# A Nanobody at a Strand and Helix of HybF

A histidine on a helix, its ring capable of both aromatic packing and hydrogen bonding, distinguished this site on the hydrogenase maturation factor HybF from Escherichia coli O6:H1. Beside it ran a strand of alternating hydrophobic and polar residues.

Target sequence: MHELSLCQSAVEIIQRQAEQHDVKRVTAVWLEIGALSCVEESAVRFSFEIVCHGTVAQGCDLHIVYKPAQAWCWDCSQVVEIHQHDAQCPICHGERLRVDTGDSLIVKSIEVE

Starting nanobody: EVQLLESGGGEVQPGGSLRLSCAASGSVNRDYWDSWYRQAPGKQREWVSTISLDGRTEYAESVKGRFTISRDNAKNTLYLQMSSLRAEDTAVYYCARTVLFPDLGGFQITYWGQGTLVTVKP

The two are predicted to dock like this:
Amino acid sequence: MHELSLCQSAVEIIQRQAEQHDVKRVTAVWLEIGALSCVEESAVRFSFEIVCHGTVAQGCDLHIVYKPAQAWCWDCSQVVEIHQHDAQCPICHGERLRVDTGDSLIVKSIEVE
Amino acid sequence: EVQLLESGGGEVQPGGSLRLSCAASGSVNRDYWDSWYRQAPGKQREWVSTISLDGRTEYAESVKGRFTISRDNAKNTLYLQMSSLRAEDTAVYYCARTVLFPDLGGFQITYWGQGTLVTVKP
Repeated sequence: MHELSLCQSAVEIIQRQAEQHDVKRVTAVWLEIGALSCVEESAVRFSFEIVCHGTVAQGCDLHIVYKPAQAWCWDCSQVVEIHQHDAQCPICHGERLRVDTGDSLIVKSIEVE
Repeated sequence: EVQLLESGGGEVQPGGSLRLSCAASGSVNRDYWDSWYRQAPGKQREWVSTISLDGRTEYAESVKGRFTISRDNAKNTLYLQMSSLRAEDTAVYYCARTVLFPDLGGFQITYWGQGTLVTVKP
């Protein structure tokens, strides 16, 4: 499952940082997900809980924040933000957009005790 | 590791003043900012004020002109001077230190204190 693999990678980062900073318990995690990613929030929450078992992040509060995609508009010659795959340029309404693609799930921050 | 300990909470009358302190232990060779938050009964924790490493300050609109955040770097201590207190300022006040890791894609770690209670009598 794609969401499970992303969550496993995220928790590895959290564990490594917790070890480096002598963190005993992580109380909250903030994940940043690209708005155009093909991941489902409920699957992420489910997978994250499973992967956190037995780690310093077990039972933490999970917060998910969505990041708008950035696209180059060939008609305006500038970078614009879009929120869906079939968007038009929010400035000129052109359809010639180069969208940065790919799923992203990044550990933005953690809160610790 | 950073540890934070708040003090200075108590009961005051409306219009009164209090000064909260947050003693930090441990040092970091990284950029960070310090903040005060508060949580009133039955409400979500809300941001009150922030002071950056270079001393810039920001305040929530509800406390501007009444609260002053400051930091004594020699004592590694954060302060919140509260004046013109109102009943709606009643809350548990928390200090927090957020350490930045630009070399890790902007990763952040926020350390929280345990809180100090401020009660403004009705």

All structures and binding effects described here, however plausible, were computed and not measured. Numbering is sequential along each chain and follows no antibody scheme.

In the starting model, the binder's CDR3 loop lay along the strand. Binder Q108 made backbone hydrogen bonds with target K108 and I110, and binder T110 with target I110 and V112. Binder F101 and I109 touched the histidine, H21. Each mutant was compared with the parent sequence, meaning the best design up to that point.

## 1. F107S+I109F

Binder F107 rested against target Q17, V107, S109 and I110, and binder I109 against target H21, I110 and V112. Replacing both was predicted to destabilize the complex severely, and no reliable pose emerged. Removing one hydrophobic side chain while enlarging another may have spoiled the fit.

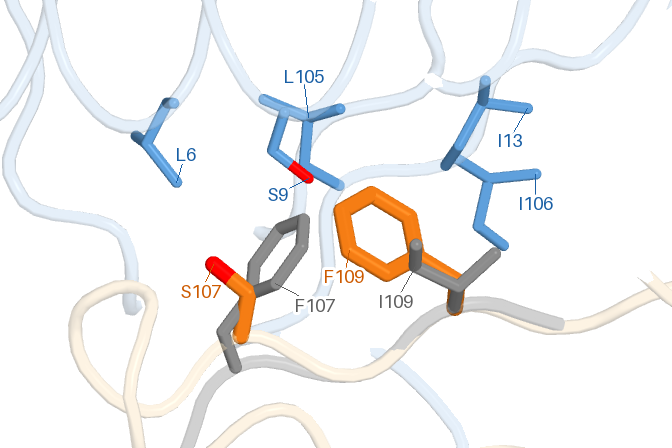
F107S+I109F near target L6, S9, I13, L105 and I106, with the old binder overlaid on the new pose, old side chains gray, new ones orange and target residues blue. Only one of the repeated predictions is pictured each time, with dashes for its possible hydrogen bonds; a bond that most other predictions lack is treated as absent in the text.

## 2. R30G+D54E

Neither R30 in the binder's CDR1 nor D54 in its CDR2 touched the target consistently. The mutant underperformed in silico and could not be placed with confidence. The contacts offered no explanation.

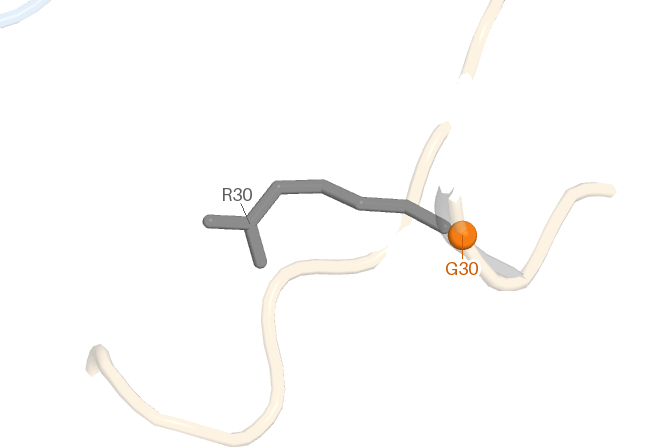
Binder mutation R30G, with no target residue near enough to draw.

## 3. Q108W+I109W+T110Y

These mutations replaced the binder's two strand-pairing residues and the isoleucine between them, which touched target H21, I110 and V112. Predicted binding was essentially unchanged, and the parent sequence was retained.

The pose, however, differed. Binder W108 paired with the backbone of target I110 and reached Q17, H21, V23 and V112, while binder W109 lay against target K108 and S109. Binder Y110 paired with target K108 and hydrogen-bonded to Q17. The aromatic rings apparently supported another arrangement without improving on the original.

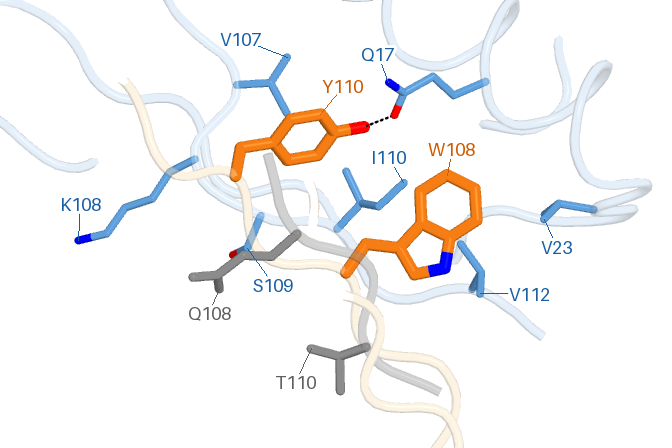
Q108W and T110Y beside target Q17, V23, V107 through I110, and V112.

## 4. D54E+F107M+Y111W

Binder D54 had no steady partner, F107 spanned target Q17 and the strand, and Y111 touched only target V112. The combination was predicted to improve binding slightly and became the parent sequence.

Binder W111 reached both target H21 and V112, M107 kept target V107 and I110, and E54 remained free. Binder L104 and I109 gained target Q17, although I109 left H21. The larger indole plausibly helped by bridging helix and strand, but its contribution was not isolated.

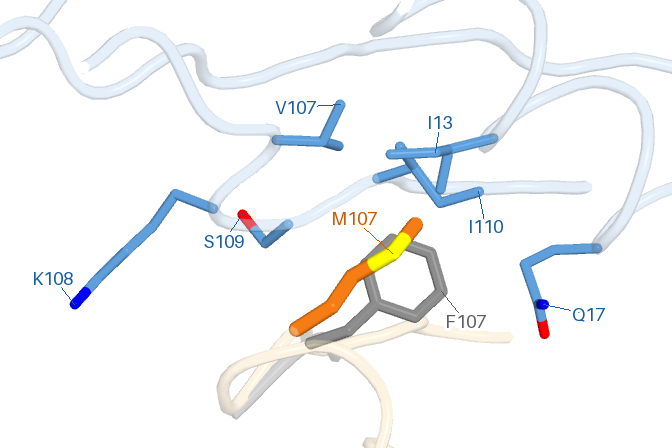
F107M among target I13, Q17 and V107 through I110.

## 5. F101S+T110H

Binder F101 leaned on target H21, while T110 supplemented its backbone bonds by touching target E111. This pair of mutations was predicted to diminish binding.

Binder H110 preserved the threonine's contacts, but S101 exchanged H21 for a hydrogen bond to target Q17. Binder R30 also reached target Q20 and H21, and L104 reached target I13. These additions may not have repaid the lost aromatic packing.

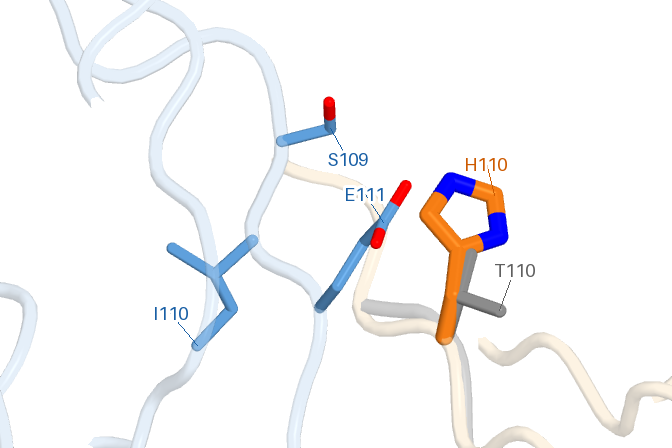
T110H alongside target S109, I110 and E111.

## 6. D31P+L100V

Binder D31 in CDR1 and L100 in CDR3 both lacked persistent target contacts. The mutant outperformed the parent sequence in silico and replaced it. Neither new residue engaged the target, so contacts did not explain the gain. Proline and β-branched valine restrict backbone motion, and either might have steadied the loops.

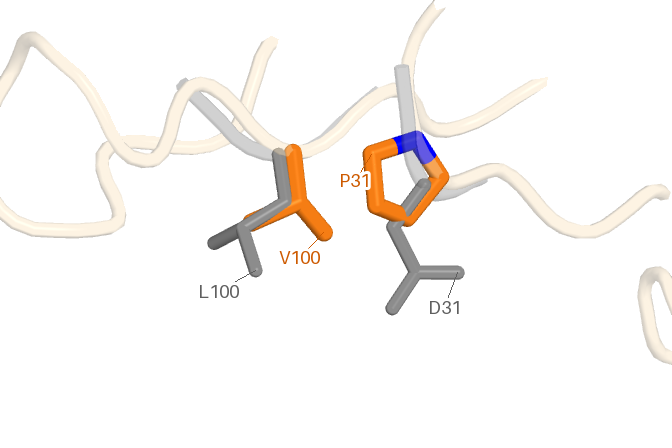
D31P+L100V, with no target residue within drawing range.

## 7. N29D+E54D+Q108Y

Binder N29 and E54 had no regular partners, whereas Q108 paired with target K108 and I110. Together the mutations were predicted to impair binding.

Binder Y108 kept the backbone bonds and touched target S109, and both aspartates stayed unengaged. Binder E1 gained a hydrogen bond to target H21, and binder R45 a salt bridge to target E111, which lost its packing against T110. A small shift along the interface may have been responsible.

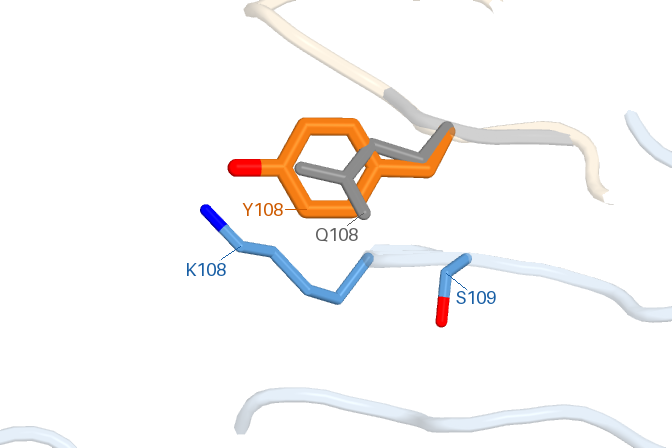
Q108Y next to target K108 and S109.

## 8. Q108W+T110L

Binder Q108 and T110 held the target strand through their backbones, with T110 also touching target E111. The substitutions were predicted to diminish binding sharply, and the model found no dependable pose. Threonine favors extended conformations, so replacing it while adding bulk nearby could have disturbed the pairing.

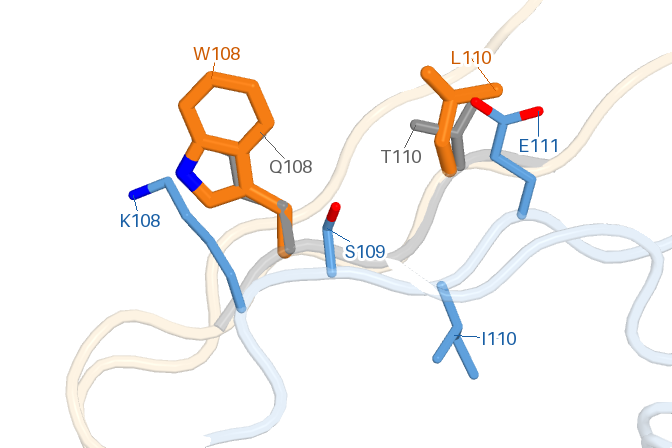
Q108W+T110L with target K108 through E111.

## 9. Q108T+W111H

Binder Q108 bonded to the target strand, and W111 bridged target H21 and V112. In silico, this mutant underperformed by a wide margin.

Binder T108 maintained the backbone bonds, but H111 reached only V112. New contacts from binder E1, R45 and M107 to target H21, E111 and I13, respectively, did not compensate. The smaller ring's failure to reach the helix seemed the likeliest cause.

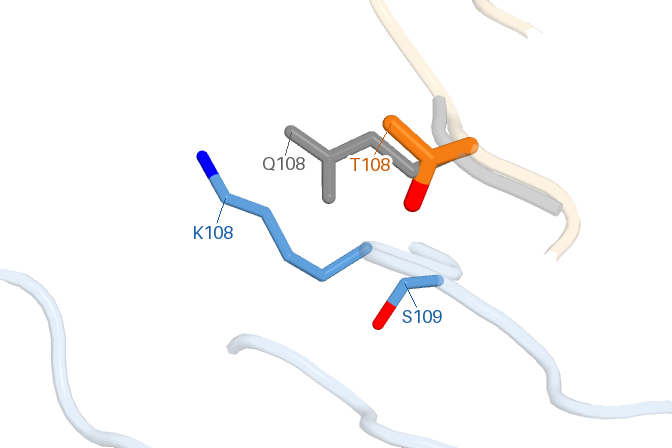
Q108T beside target K108 and S109.

## 10. M107L+Q108T+W111S

Binder M107 covered target V107 and I110, Q108 paired with the strand, and W111 met target H21 and V112. Changing all three was predicted to destabilize the complex greatly.

Binder L107 touched target Q17, V107 and S109, and T108 added a hydrogen bond to S109. Binder E1 reached target Q20 and H21. However, S111 only grazed target V112, and binder T110 and W112 both lost target E111. Removing the indole probably loosened that end of the interface.

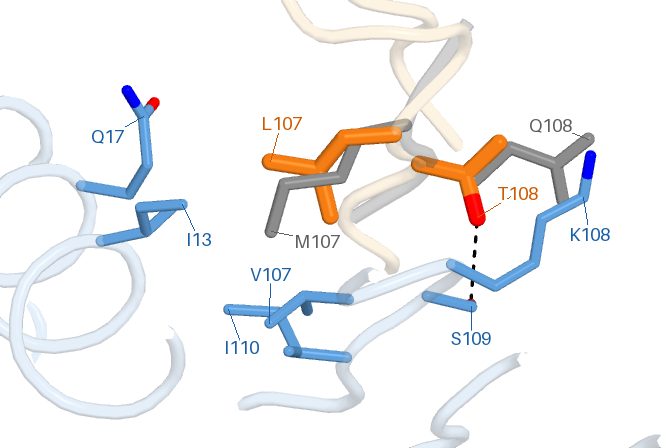
M107L and Q108T near target I13, Q17 and V107 through I110.

## 11. F101N+G106E

Binder F101 lay against target H21, and G106 just brushed target K108. Binding was predicted to be impaired.

Binder N101 traded H21 for a hydrogen bond to target Q17, and E106 scarcely met K108. Binder T110 lost target E111, and W112 its backbone bond to target V112, while binder E1 and R45 formed salt bridges with target K24 and E111. As with serine, a polar group at position 101 seemed a poor substitute for the ring.

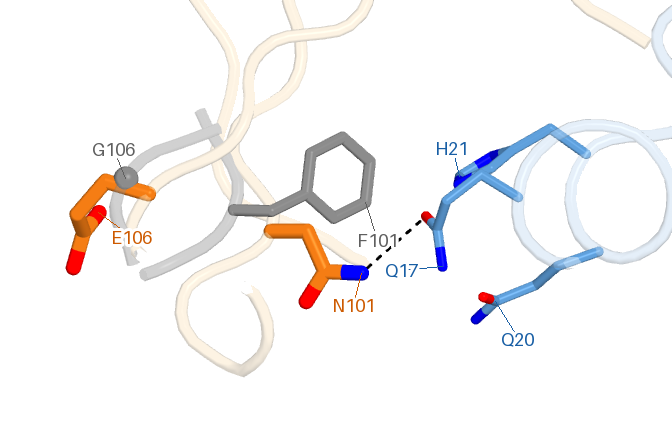
F101N+G106E with target Q17, Q20 and H21.

## 12. R30G+G106D

Binder R30 had no lasting contact, and G106 lay at the fringe of target K108. The mutations were predicted to boost binding slightly, and both were carried forward.

The contacts stayed the same. Losing a positive charge and adding a negative one might have favored the approach to K108, though no salt bridge appeared. R30G had also occurred in the unfavorable mutant 2, so its own effect remained uncertain.

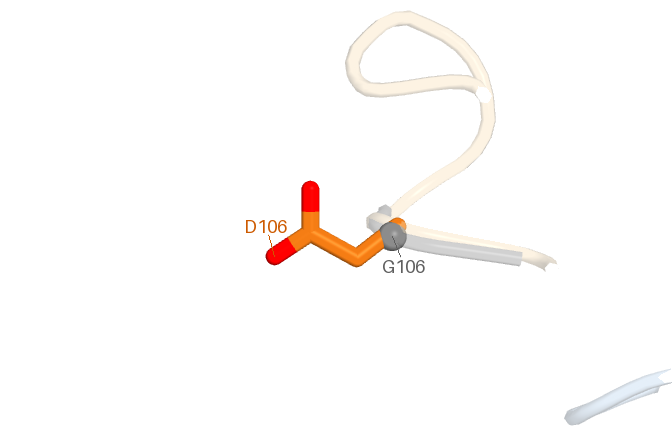
Binder mutation G106D, with no target residue close enough to show.

## 13. M107V+W111V

Binder M107 contacted target V107 and I110, while W111 contacted target H21 and V112. Valines at both positions were predicted to impair binding severely. No trustworthy pose remained, perhaps because the short branches could not span the distances that methionine and tryptophan had covered.

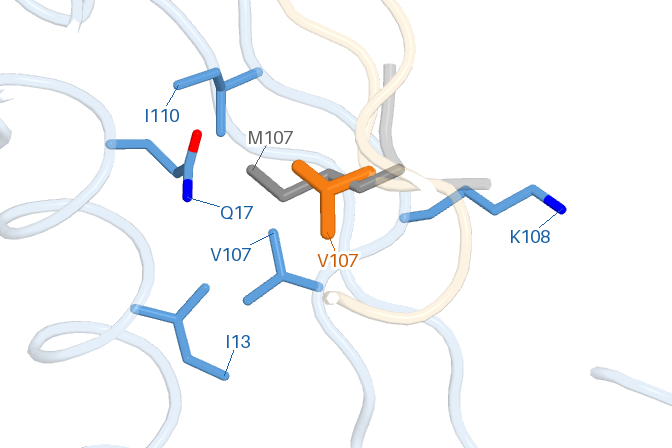
M107V near target I13, Q17, V107, K108 and I110.

## 14. T110H+W111V

Binder T110 paired with the strand and touched target E111, next to the W111 bridge between target H21 and V112. The mutant underperformed heavily in silico.

Binder H110 kept the pairing and added a hydrogen bond to target S109, while target Q17 passed from binder I109 to M107. Binder V111 touched only V112, again suggesting that intact backbone bonds could not make up for the lost bridge.

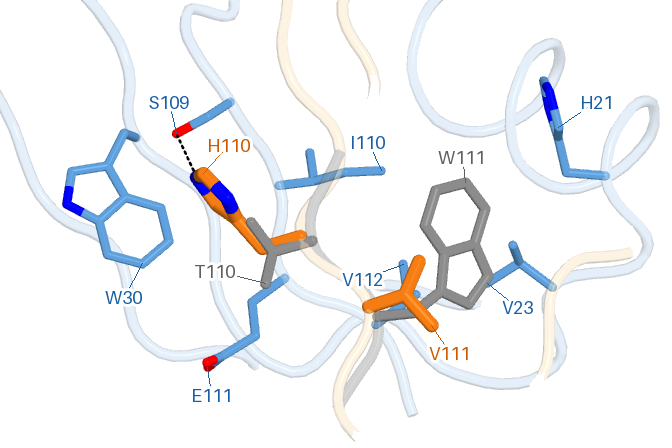
T110H+W111V among target H21, V23, W30 and S109 through V112.

## 15. V28S+L104T+M107Y

Binder V28 touched target H21, L104 touched target Q17, and M107 sat on target V107 and I110. These mutations were predicted to destabilize the complex strongly, leaving its pose uncertain. More polar residues facing the helix, a rigid ring replacing methionine, or both could have been responsible.

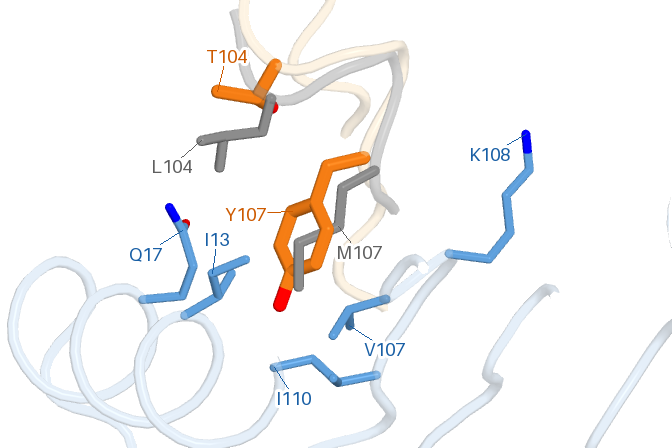
L104T and M107Y near target I13, Q17, V107, K108 and I110.

## What the site favored

Mutant 12 was the best design overall, carrying R30G+D31P+D54E+L100V+G106D+F107M+Y111W. It far outperformed the starting nanobody in silico, although its interface was modelled with only moderate confidence.

Final sequence: EVQLLESGGGEVQPGGSLRLSCAASGSVNGPYWDSWYRQAPGKQREWVSTISLEGRTEYAESVKGRFTISRDNAKNTLYLQMSSLRAEDTAVYYCARTVVFPDLGDMQITWWGQGTLVTVKP

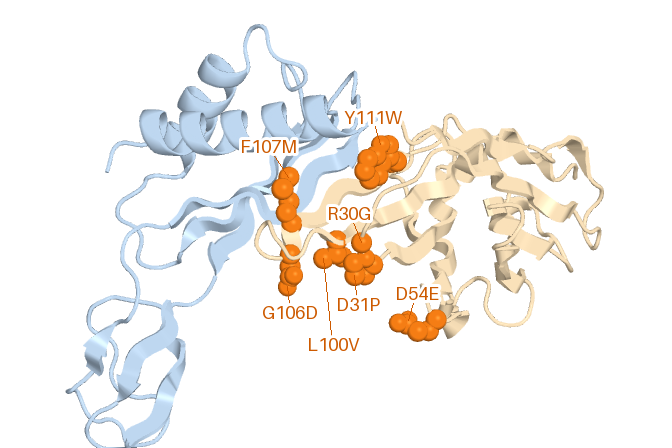
The final complex, with the target pale blue, the binder pale orange and side chains that differ from the start as orange spheres.

The predictions favored a binder that paired with the target strand while covering the neighboring helix. Binder Q108 and T110 supplied the backbone bonds, extended by framework W112 at target E111 and V112. Between and beside them, hydrophobic side chains suited the site: flexible methionine at 107, isoleucine at 109, and at 111 a tryptophan broad enough to reach both target H21 and V112. Binder F101 and V28 added packing on H21, and L104 on target Q17.

The predictions disfavored small replacements for W111, polar replacements for F101, and most changes to the strand-pairing residues, although every such mutation was tested alongside others. Extra hydrogen bonds and salt bridges repeatedly appeared in poorer mutants, so the computed preference was for preserving backbone pairing and aromatic packing around the target histidine.